Side-chain requirements of a nanobody directed at a bacterial nucleotidyltransferase

The starting design is a nanobody (VHH) of 122 residues, modelled with all three CDR loops against helices and adjoining loops of a bacterial nucleotidyltransferase. All structures and binding effects here are computed rather than measured, and may be mistaken.

Target sequence: MASLARAVERLKAALERPKDEFIRDSAIQRFEFTFELAWKTLKTFLELQGLEARSPRAAIRGAFQVGLLPEDPFWLEMLELRNLTNHTYDEALAERIYAELPKALERFQELLRRLEEPA

Starting nanobody sequence: QVQLVESGGGLVQAGGSLRLSCAASGRPFSIVQMGWFRQAPGKERDIVAAIIKASGVAYYADSVKGRFTISRDNAKNTVYLQMNSLKPEDTAVYYCNAIIFSKETFILSASWGQGTQVTVSS

Structure prediction before any mutation:
Amino acid sequence: MASLARAVERLKAALERPKDEFIRDSAIQRFEFTFELAWKTLKTFLELQGLEARSPRAAIRGAFQVGLLPEDPFWLEMLELRNLTNHTYDEALAERIYAELPKALERFQELLRRLEEPA
Amino acid sequence: QVQLVESGGGLVQAGGSLRLSCAASGRPFSIVQMGWFRQAPGKERDIVAAIIKASGVAYYADSVKGRFTISRDNAKNTVYLQMNSLKPEDTAVYYCNAIIFSKETFILSASWGQGTQVTVSS
Repeated sequence: MASLARAVERLKAALERPKDEFIRDSAIQRFEFTFELAWKTLKTFLELQGLEARSPRAAIRGAFQVGLLPEDPFWLEMLELRNLTNHTYDEALAERIYAELPKALERFQELLRRLEEPA
Repeated sequence: QVQLVESGGGLVQAGGSLRLSCAASGRPFSIVQMGWFRQAPGKERDIVAAIIKASGVAYYADSVKGRFTISRDNAKNTVYLQMNSLKPEDTAVYYCNAIIFSKETFILSASWGQGTQVTVSS
């Protein structure tokens, strides 16, 4: 059973390390995995209330609609970054993705906070 | 375990109003959202309205927009559904629902009330 919280911690750990090409590539992989868990969490949230979310885009937009997430365009930008991870053999692209990962970490942490707020 | 108790259902004439209440109690989990679903005979259970605990943002099914209003009292862990301009099509069993996040398992789940009958007559 995968844990979004654990994935977020692993991404954070990679970003706290001195950067080199191996740390950069590890952080991108951890971002990819964390994004997968995040959008699947959004999908489950929507489906528990009978709302369809058949794609990451639909899950993100649905989360905006029901108010689980604020309408933050960076969530859709993260989807684009995730799609670009298939091409990280390109050094310039890998650097571009890596530069956005601190902002991605902030969004994943915000999602966790919204899920974990006490009753 | 979160326990949900609905109240406020009944029989009302078309055009009338009802107010449903749902109180949540039990051991603390993170309640992410509370809401109302309804199920008419022979139909699937459909979302009516929901409200996010943290933000207070409400969601409404298209069929009830402008007629129903969901609200919450955070101090009492209670949500309300004000149903105005009721139509015979609104006749259903109305269920309170809570979407709960477990910090231990990191799993989202739903908890359901027993349901309250709403009947709208012509």

Numbering is sequential along each chain, not by an antibody scheme. Binder Val32, Gln33, Ile52, Ile99 and Leu108 gather around target Phe45, while Gln33 also hydrogen bonds to target Gln49. CDR2 covers the target from Gln65 to Leu68. Binder Ser30, Ile31, Lys53, Phe101 and Lys103 meet the target's C-terminal stretch, Leu115 to Ala119. Each variant is compared with its parent sequence, the best design up to that point.

(1) The first variant changes isoleucine 31 to phenylalanine in CDR1, where the isoleucine rests on target Ala119. If the binder takes on this change, its predicted engagement with the target will likely be impaired. The ring only grazes target Pro118, and binder Ser30 loses its hydrogen bond to the backbone of target Leu115. A rigid ring may fit this terminal loop less well than an aliphatic side chain. The starting design is retained.

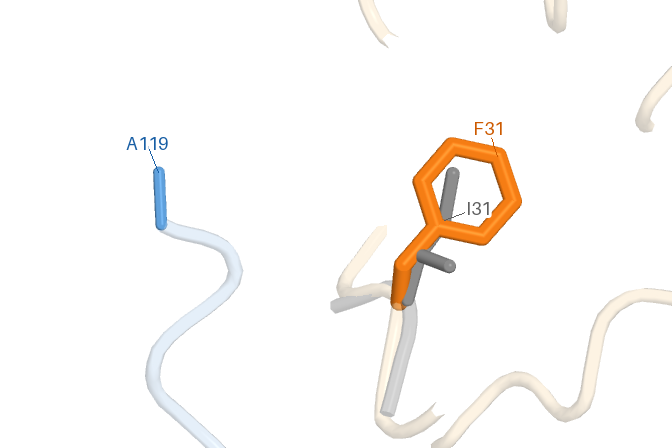
Isoleucine 31 to phenylalanine beside target Ala119, with the old side chain gray, the new one orange and the target blue. These views use one predicted model apiece and draw its polar contacts as dashes; a bond that most other predictions lack is treated as absent in the text.

(2) This variant combines valine 32 to isoleucine in CDR1 with serine 55 to lysine and valine 57 to leucine in CDR2. Val32 contacts target Phe45 and Leu115, while Val57 lies against target Gly67, which Ser55 skims. Per the model, the combination probably impairs recognition severely. No reliable binding arrangement emerges. Every replacement is larger, so crowding is plausible, but no single change can be blamed and none is kept.

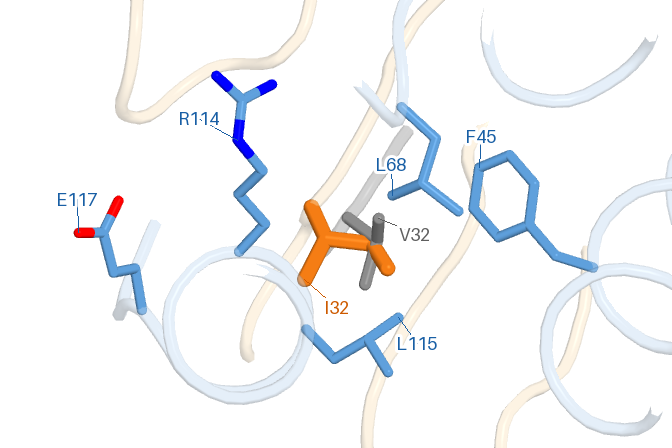
Valine 32 to isoleucine, with target Phe45, Leu68 and Leu115.

(3) In CDR3, phenylalanine 106 to glycine removes a ring that leans on target Ala5. The glycine form is predicted to grip the target more tightly, and becomes the parent sequence. Gly106 makes no persistent contact, so direct interactions do not explain the gain. Glycine allows backbone angles that other residues cannot readily adopt, which may help the loop settle.

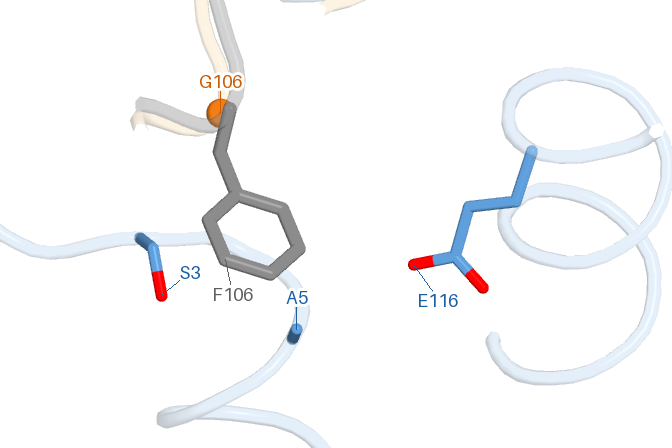
Phenylalanine 106 to glycine, with target Ser3, Ala5 and Glu116.

(4) Isoleucine 31 to tyrosine, isoleucine 52 to aspartate and leucine 108 to tyrosine alter all three CDRs. Ile31 touches target Ala119; Ile52 meets target Phe45, Gly67 and Leu68; and Leu108 sits on target Thr41, Thr44 and Phe45. With these changes, computed engagement will likely be greatly impaired. The binder can no longer be placed with confidence, and the variant is set aside. Burying a carboxylate among nonpolar groups is usually costly, although either tyrosine could also be responsible.

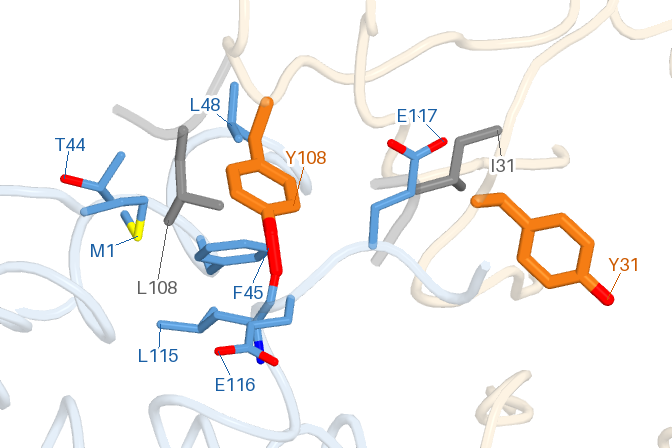
Leucine 108 to tyrosine and isoleucine 31 to tyrosine, with target residues including Thr44, Phe45 and Leu115.

(5) Serine 109 to tryptophan enlarges a CDR3 residue that just brushes target Leu48. Per the model, this probably leaves recognition intact. The indole makes similarly marginal contact, suggesting that its bulk buries little extra surface. Binder Tyr59 gains contact with target Leu51, while binder Ile31 and Lys53 leave target Ala119 and the Ser30 bond to target Leu115 disappears. The parent sequence keeps serine.

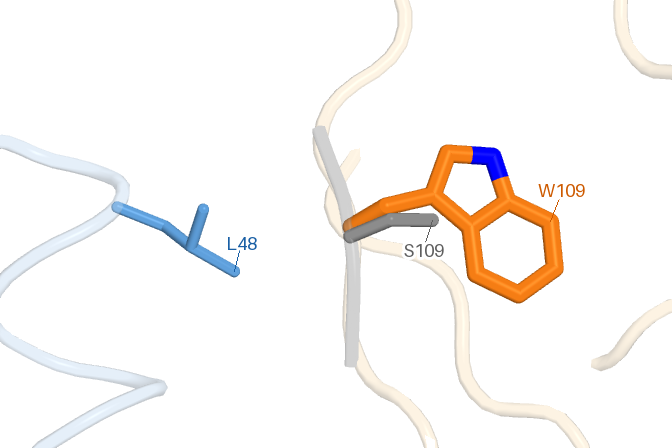
Serine 109 to tryptophan, with target Leu48.

(6) Phenylalanine 29 to tyrosine, valine 57 to tyrosine and isoleucine 99 to leucine come together. Phe29 in CDR1 scarcely reaches target Ala119, Val57 covers target Gly67, and Ile99 in CDR3 contacts target Phe45, Leu48 and Gln49. This form is expected to grip less tightly and is not adopted. Tyr29 has no stable contact, Tyr57 adds contact with target Val66 and a hydrogen bond to the Gln65 backbone, and Leu99 keeps the same partners. Binder Ile52, however, loses target Leu68. Disturbed central packing may outweigh the peripheral gains, though the changes cannot be separated.

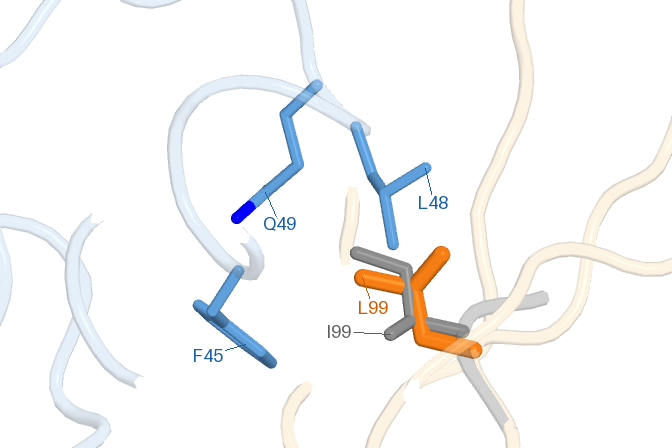
Isoleucine 99 to leucine, with target Phe45, Leu48 and Gln49.

(7) The next variant joins valine 32 to glycine, alanine 54 to arginine and phenylalanine 101 to serine. Val32 contacts target Phe45 and Leu115, Ala54 in CDR2 touches target Glu117, and Phe101 in CDR3 lies on target Leu115 and Glu116. If the binder takes on all three, its modelled engagement will likely be badly impaired. No dependable complex is found, and the parent sequence stands. Stripping nonpolar cover from target Leu115 is a possible cause, and any attraction between arginine and glutamate seems insufficient to compensate.

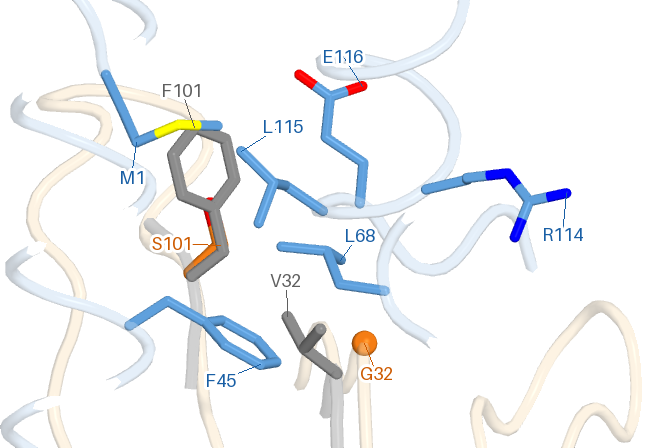
Valine 32 to glycine and phenylalanine 101 to serine, with target Phe45, Leu115 and Glu116.

(8) Leucine 108 to tyrosine is now made alone, at the CDR3 contact with target Thr41, Thr44 and Phe45. Per the model, it probably impairs recognition drastically. The binder has no well-defined placement, which suggests that the space against this helix accommodates leucine but not a longer, rigid phenol. This change could by itself account for variant 4, without showing that the other changes there are harmless. Leucine stays.

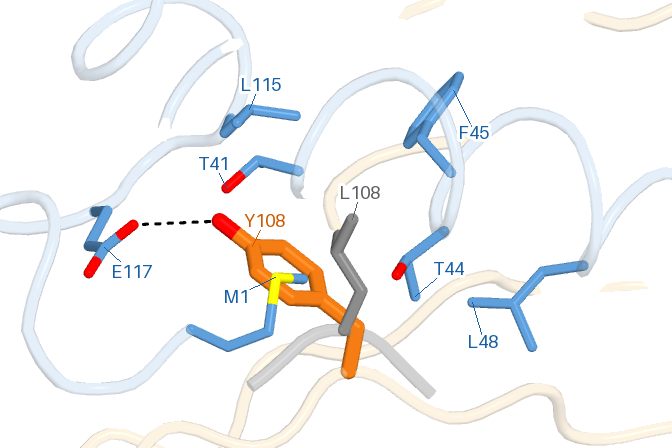
Leucine 108 to tyrosine, with target Thr41, Thr44, Phe45 and Leu48.

(9) Serine 30 to lysine accompanies valine 32 to leucine and serine 109 to tyrosine. Ser30 in CDR1 hydrogen bonds to the backbone of target Leu115 and Glu117 and touches Glu116; Val32 meets target Phe45 and Leu115; and Ser109 grazes target Leu48. This form is predicted to grip far less tightly. Lys30 trades the serine's interactions for contact with target Pro118, and binder Ile31 loses target Ala119. Leu32 and Tyr109 keep their predecessors' partners. Loss of the short hydroxyl may loosen the target's tail, although crowding at position 32 could contribute. Nothing is carried forward.

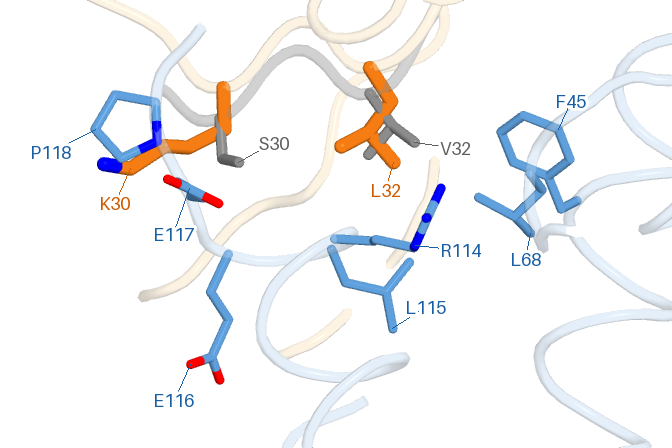
Valine 32 to leucine and serine 30 to lysine, with target Phe45 and Leu115 through Pro118.

(10) Tyrosine 59 to phenylalanine removes the hydroxyl from a CDR2 ring lying on target Gln65 and Val66. With this change, predicted engagement will likely be preserved. Phe59 holds the same contacts, implying that the ring matters more than the hydroxyl. Binder Ser30 again loses its bond to target Leu115 without evident cost. The parent sequence remains as it is.

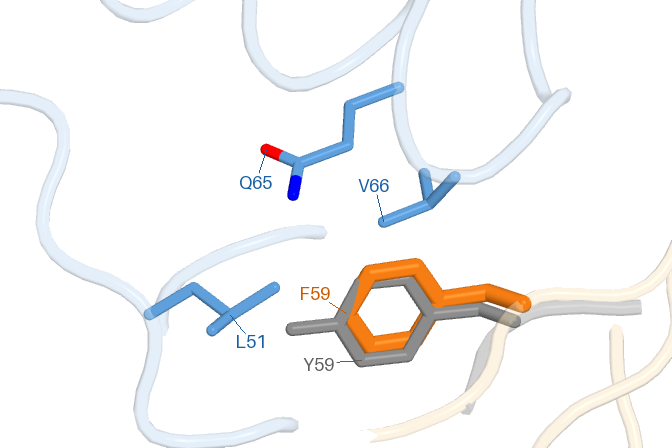
Tyrosine 59 to phenylalanine, with target Leu51, Gln65 and Val66.

(11) Phenylalanine 101 to leucine replaces the ring over target Leu115 and Glu116. Per the model, this probably impairs recognition. Leu101 keeps target Leu115 but exchanges Glu116 for Met1. Binder Lys53 gains a salt bridge to target Glu117, and binder Gly106 a backbone hydrogen bond to target Met1. Meanwhile, binder Ser30 loses its packing against target Glu116, and Ile31 and Lys53 part from target Ala119. The broad ring may support the tail better than these new polar links do, and it is retained.

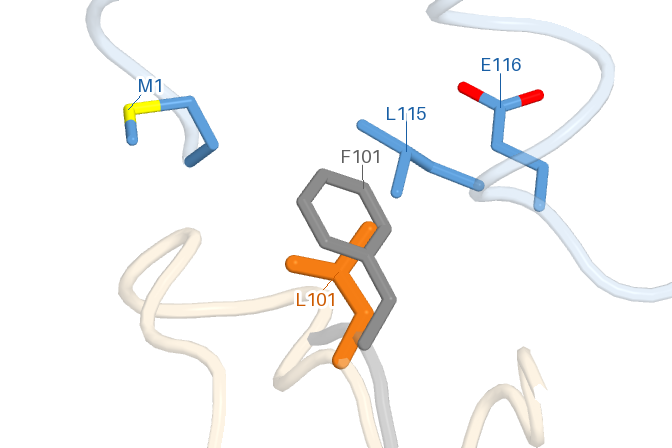
Phenylalanine 101 to leucine, with target Met1, Leu115 and Glu116.

(12) Serine 55 to threonine in CDR2 is combined with serine 102 to asparagine and alanine 110 to proline in CDR3. Ser55 skims target Gly67, Ser102 has no lasting contact, and Ala110 brushes target Leu48. This form is computed to grip more tightly and becomes the parent sequence. Thr55 and binder Ala54 now meet target Arg114, Pro110 settles on target Leu48, and Asn102 remains free. Binder Lys53 gains target Glu117, while the Ser30 bond to target Leu115 is lost. Modest added bulk and a stiffer backbone may improve the fit, but the credit cannot be divided.

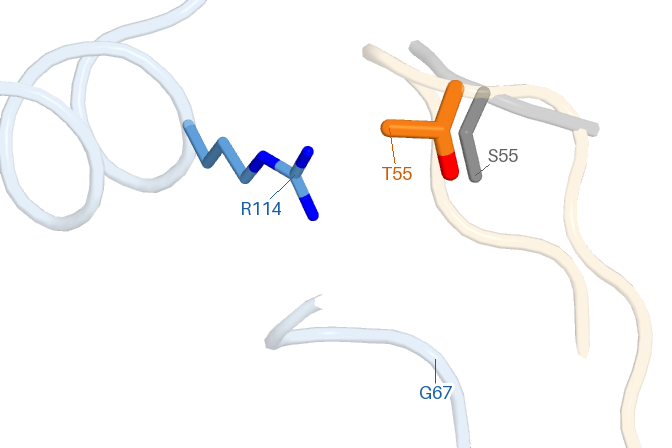
Serine 55 to threonine, with target Gly67 and Arg114.

(13) Methionine 34 to leucine alters a CDR1 residue without regular target contact. If the binder takes it on, modelled engagement will likely be preserved. Leu34 also stays off the interface, although binder Lys53 gains a hydrogen bond to the backbone of target Pro118. This position usually faces the nanobody core, where a similar hydrophobic residue may serve equally well. The change is not kept.

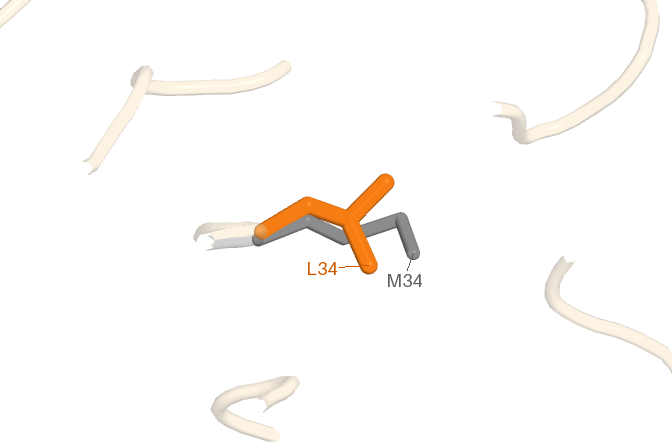
Methionine 34 to leucine, with no target residue near enough to draw.

(14) Valine 32 to glycine, tyrosine 59 to threonine and isoleucine 99 to threonine are made together. Val32 contacts target Phe45 and Leu115; Tyr59 covers target Gln65 and Val66; and Ile99 spans target Phe45, Leu48 and Gln49. Per the model, recognition is probably much impaired. Gly32 makes only glancing contacts, Thr59 retains just target Val66, and Thr99 just target Phe45. Binder Ile31 gains a backbone hydrogen bond to target Glu117, but this apparently cannot offset the combined loss of nonpolar packing. The parent sequence is unchanged.

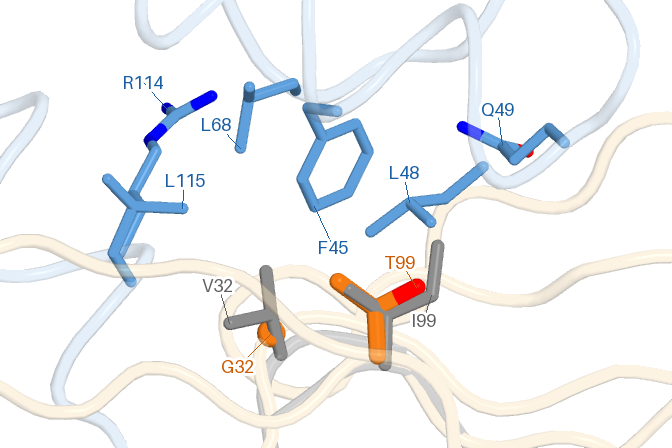
Isoleucine 99 to threonine and valine 32 to glycine, with target Phe45, Leu48, Gln49 and Leu115.

(15) Glycine 56 to aspartate adds a charge at a CDR2 position with no sustained target contact. The aspartate form is predicted to grip about as tightly. Asp56 finds no partner either and presumably faces solvent, where charge is easily accommodated. Glycine is retained.

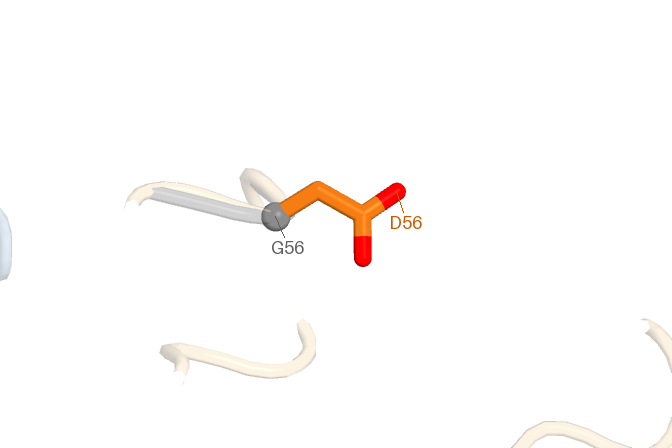
Glycine 56 to aspartate, with no target residue within drawing range.

The best design overall is variant 12, whose predicted binding is far better than that of the start and whose interface is modelled with confidence. It carries serine 55 to threonine, serine 102 to asparagine, phenylalanine 106 to glycine and alanine 110 to proline.

Final nanobody sequence: QVQLVESGGGLVQAGGSLRLSCAASGRPFSIVQMGWFRQAPGKERDIVAAIIKATGVAYYADSVKGRFTISRDNAKNTVYLQMNSLKPEDTAVYYCNAIIFNKETGILSPSWGQGTQVTVSS

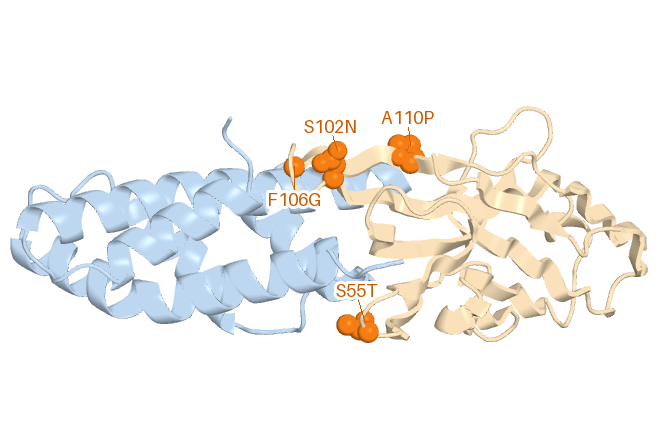
The whole final complex, with the target pale blue, the binder pale orange and side chains that differ from the start as orange spheres.

The predictions favor closely fitted aliphatic side chains around target Phe45, supplied by binder Val32, Ile52, Ile99 and Leu108, with Gln33 hydrogen bonding to target Gln49. Along the target's C-terminal stretch they favor phenylalanine over leucine at binder position 101, isoleucine over phenylalanine at 31, and probably a small hydrogen-bonding residue at 30. Either tyrosine or phenylalanine serves at 59. Glycine is preferred to phenylalanine at 106, and Thr55, Asn102 and Pro110 are favored as a set, while positions 34, 56 and 109 tolerate the single changes tested.

The clearest thing to avoid is tyrosine at binder position 108. Enlarging, shrinking or charging the other aliphatic residues around target Phe45 also appears unfavorable, though that evidence comes only from combined changes. In these models, extra hydrogen bonds or salt bridges at the rim do not seem to repay a poorer hydrophobic fit.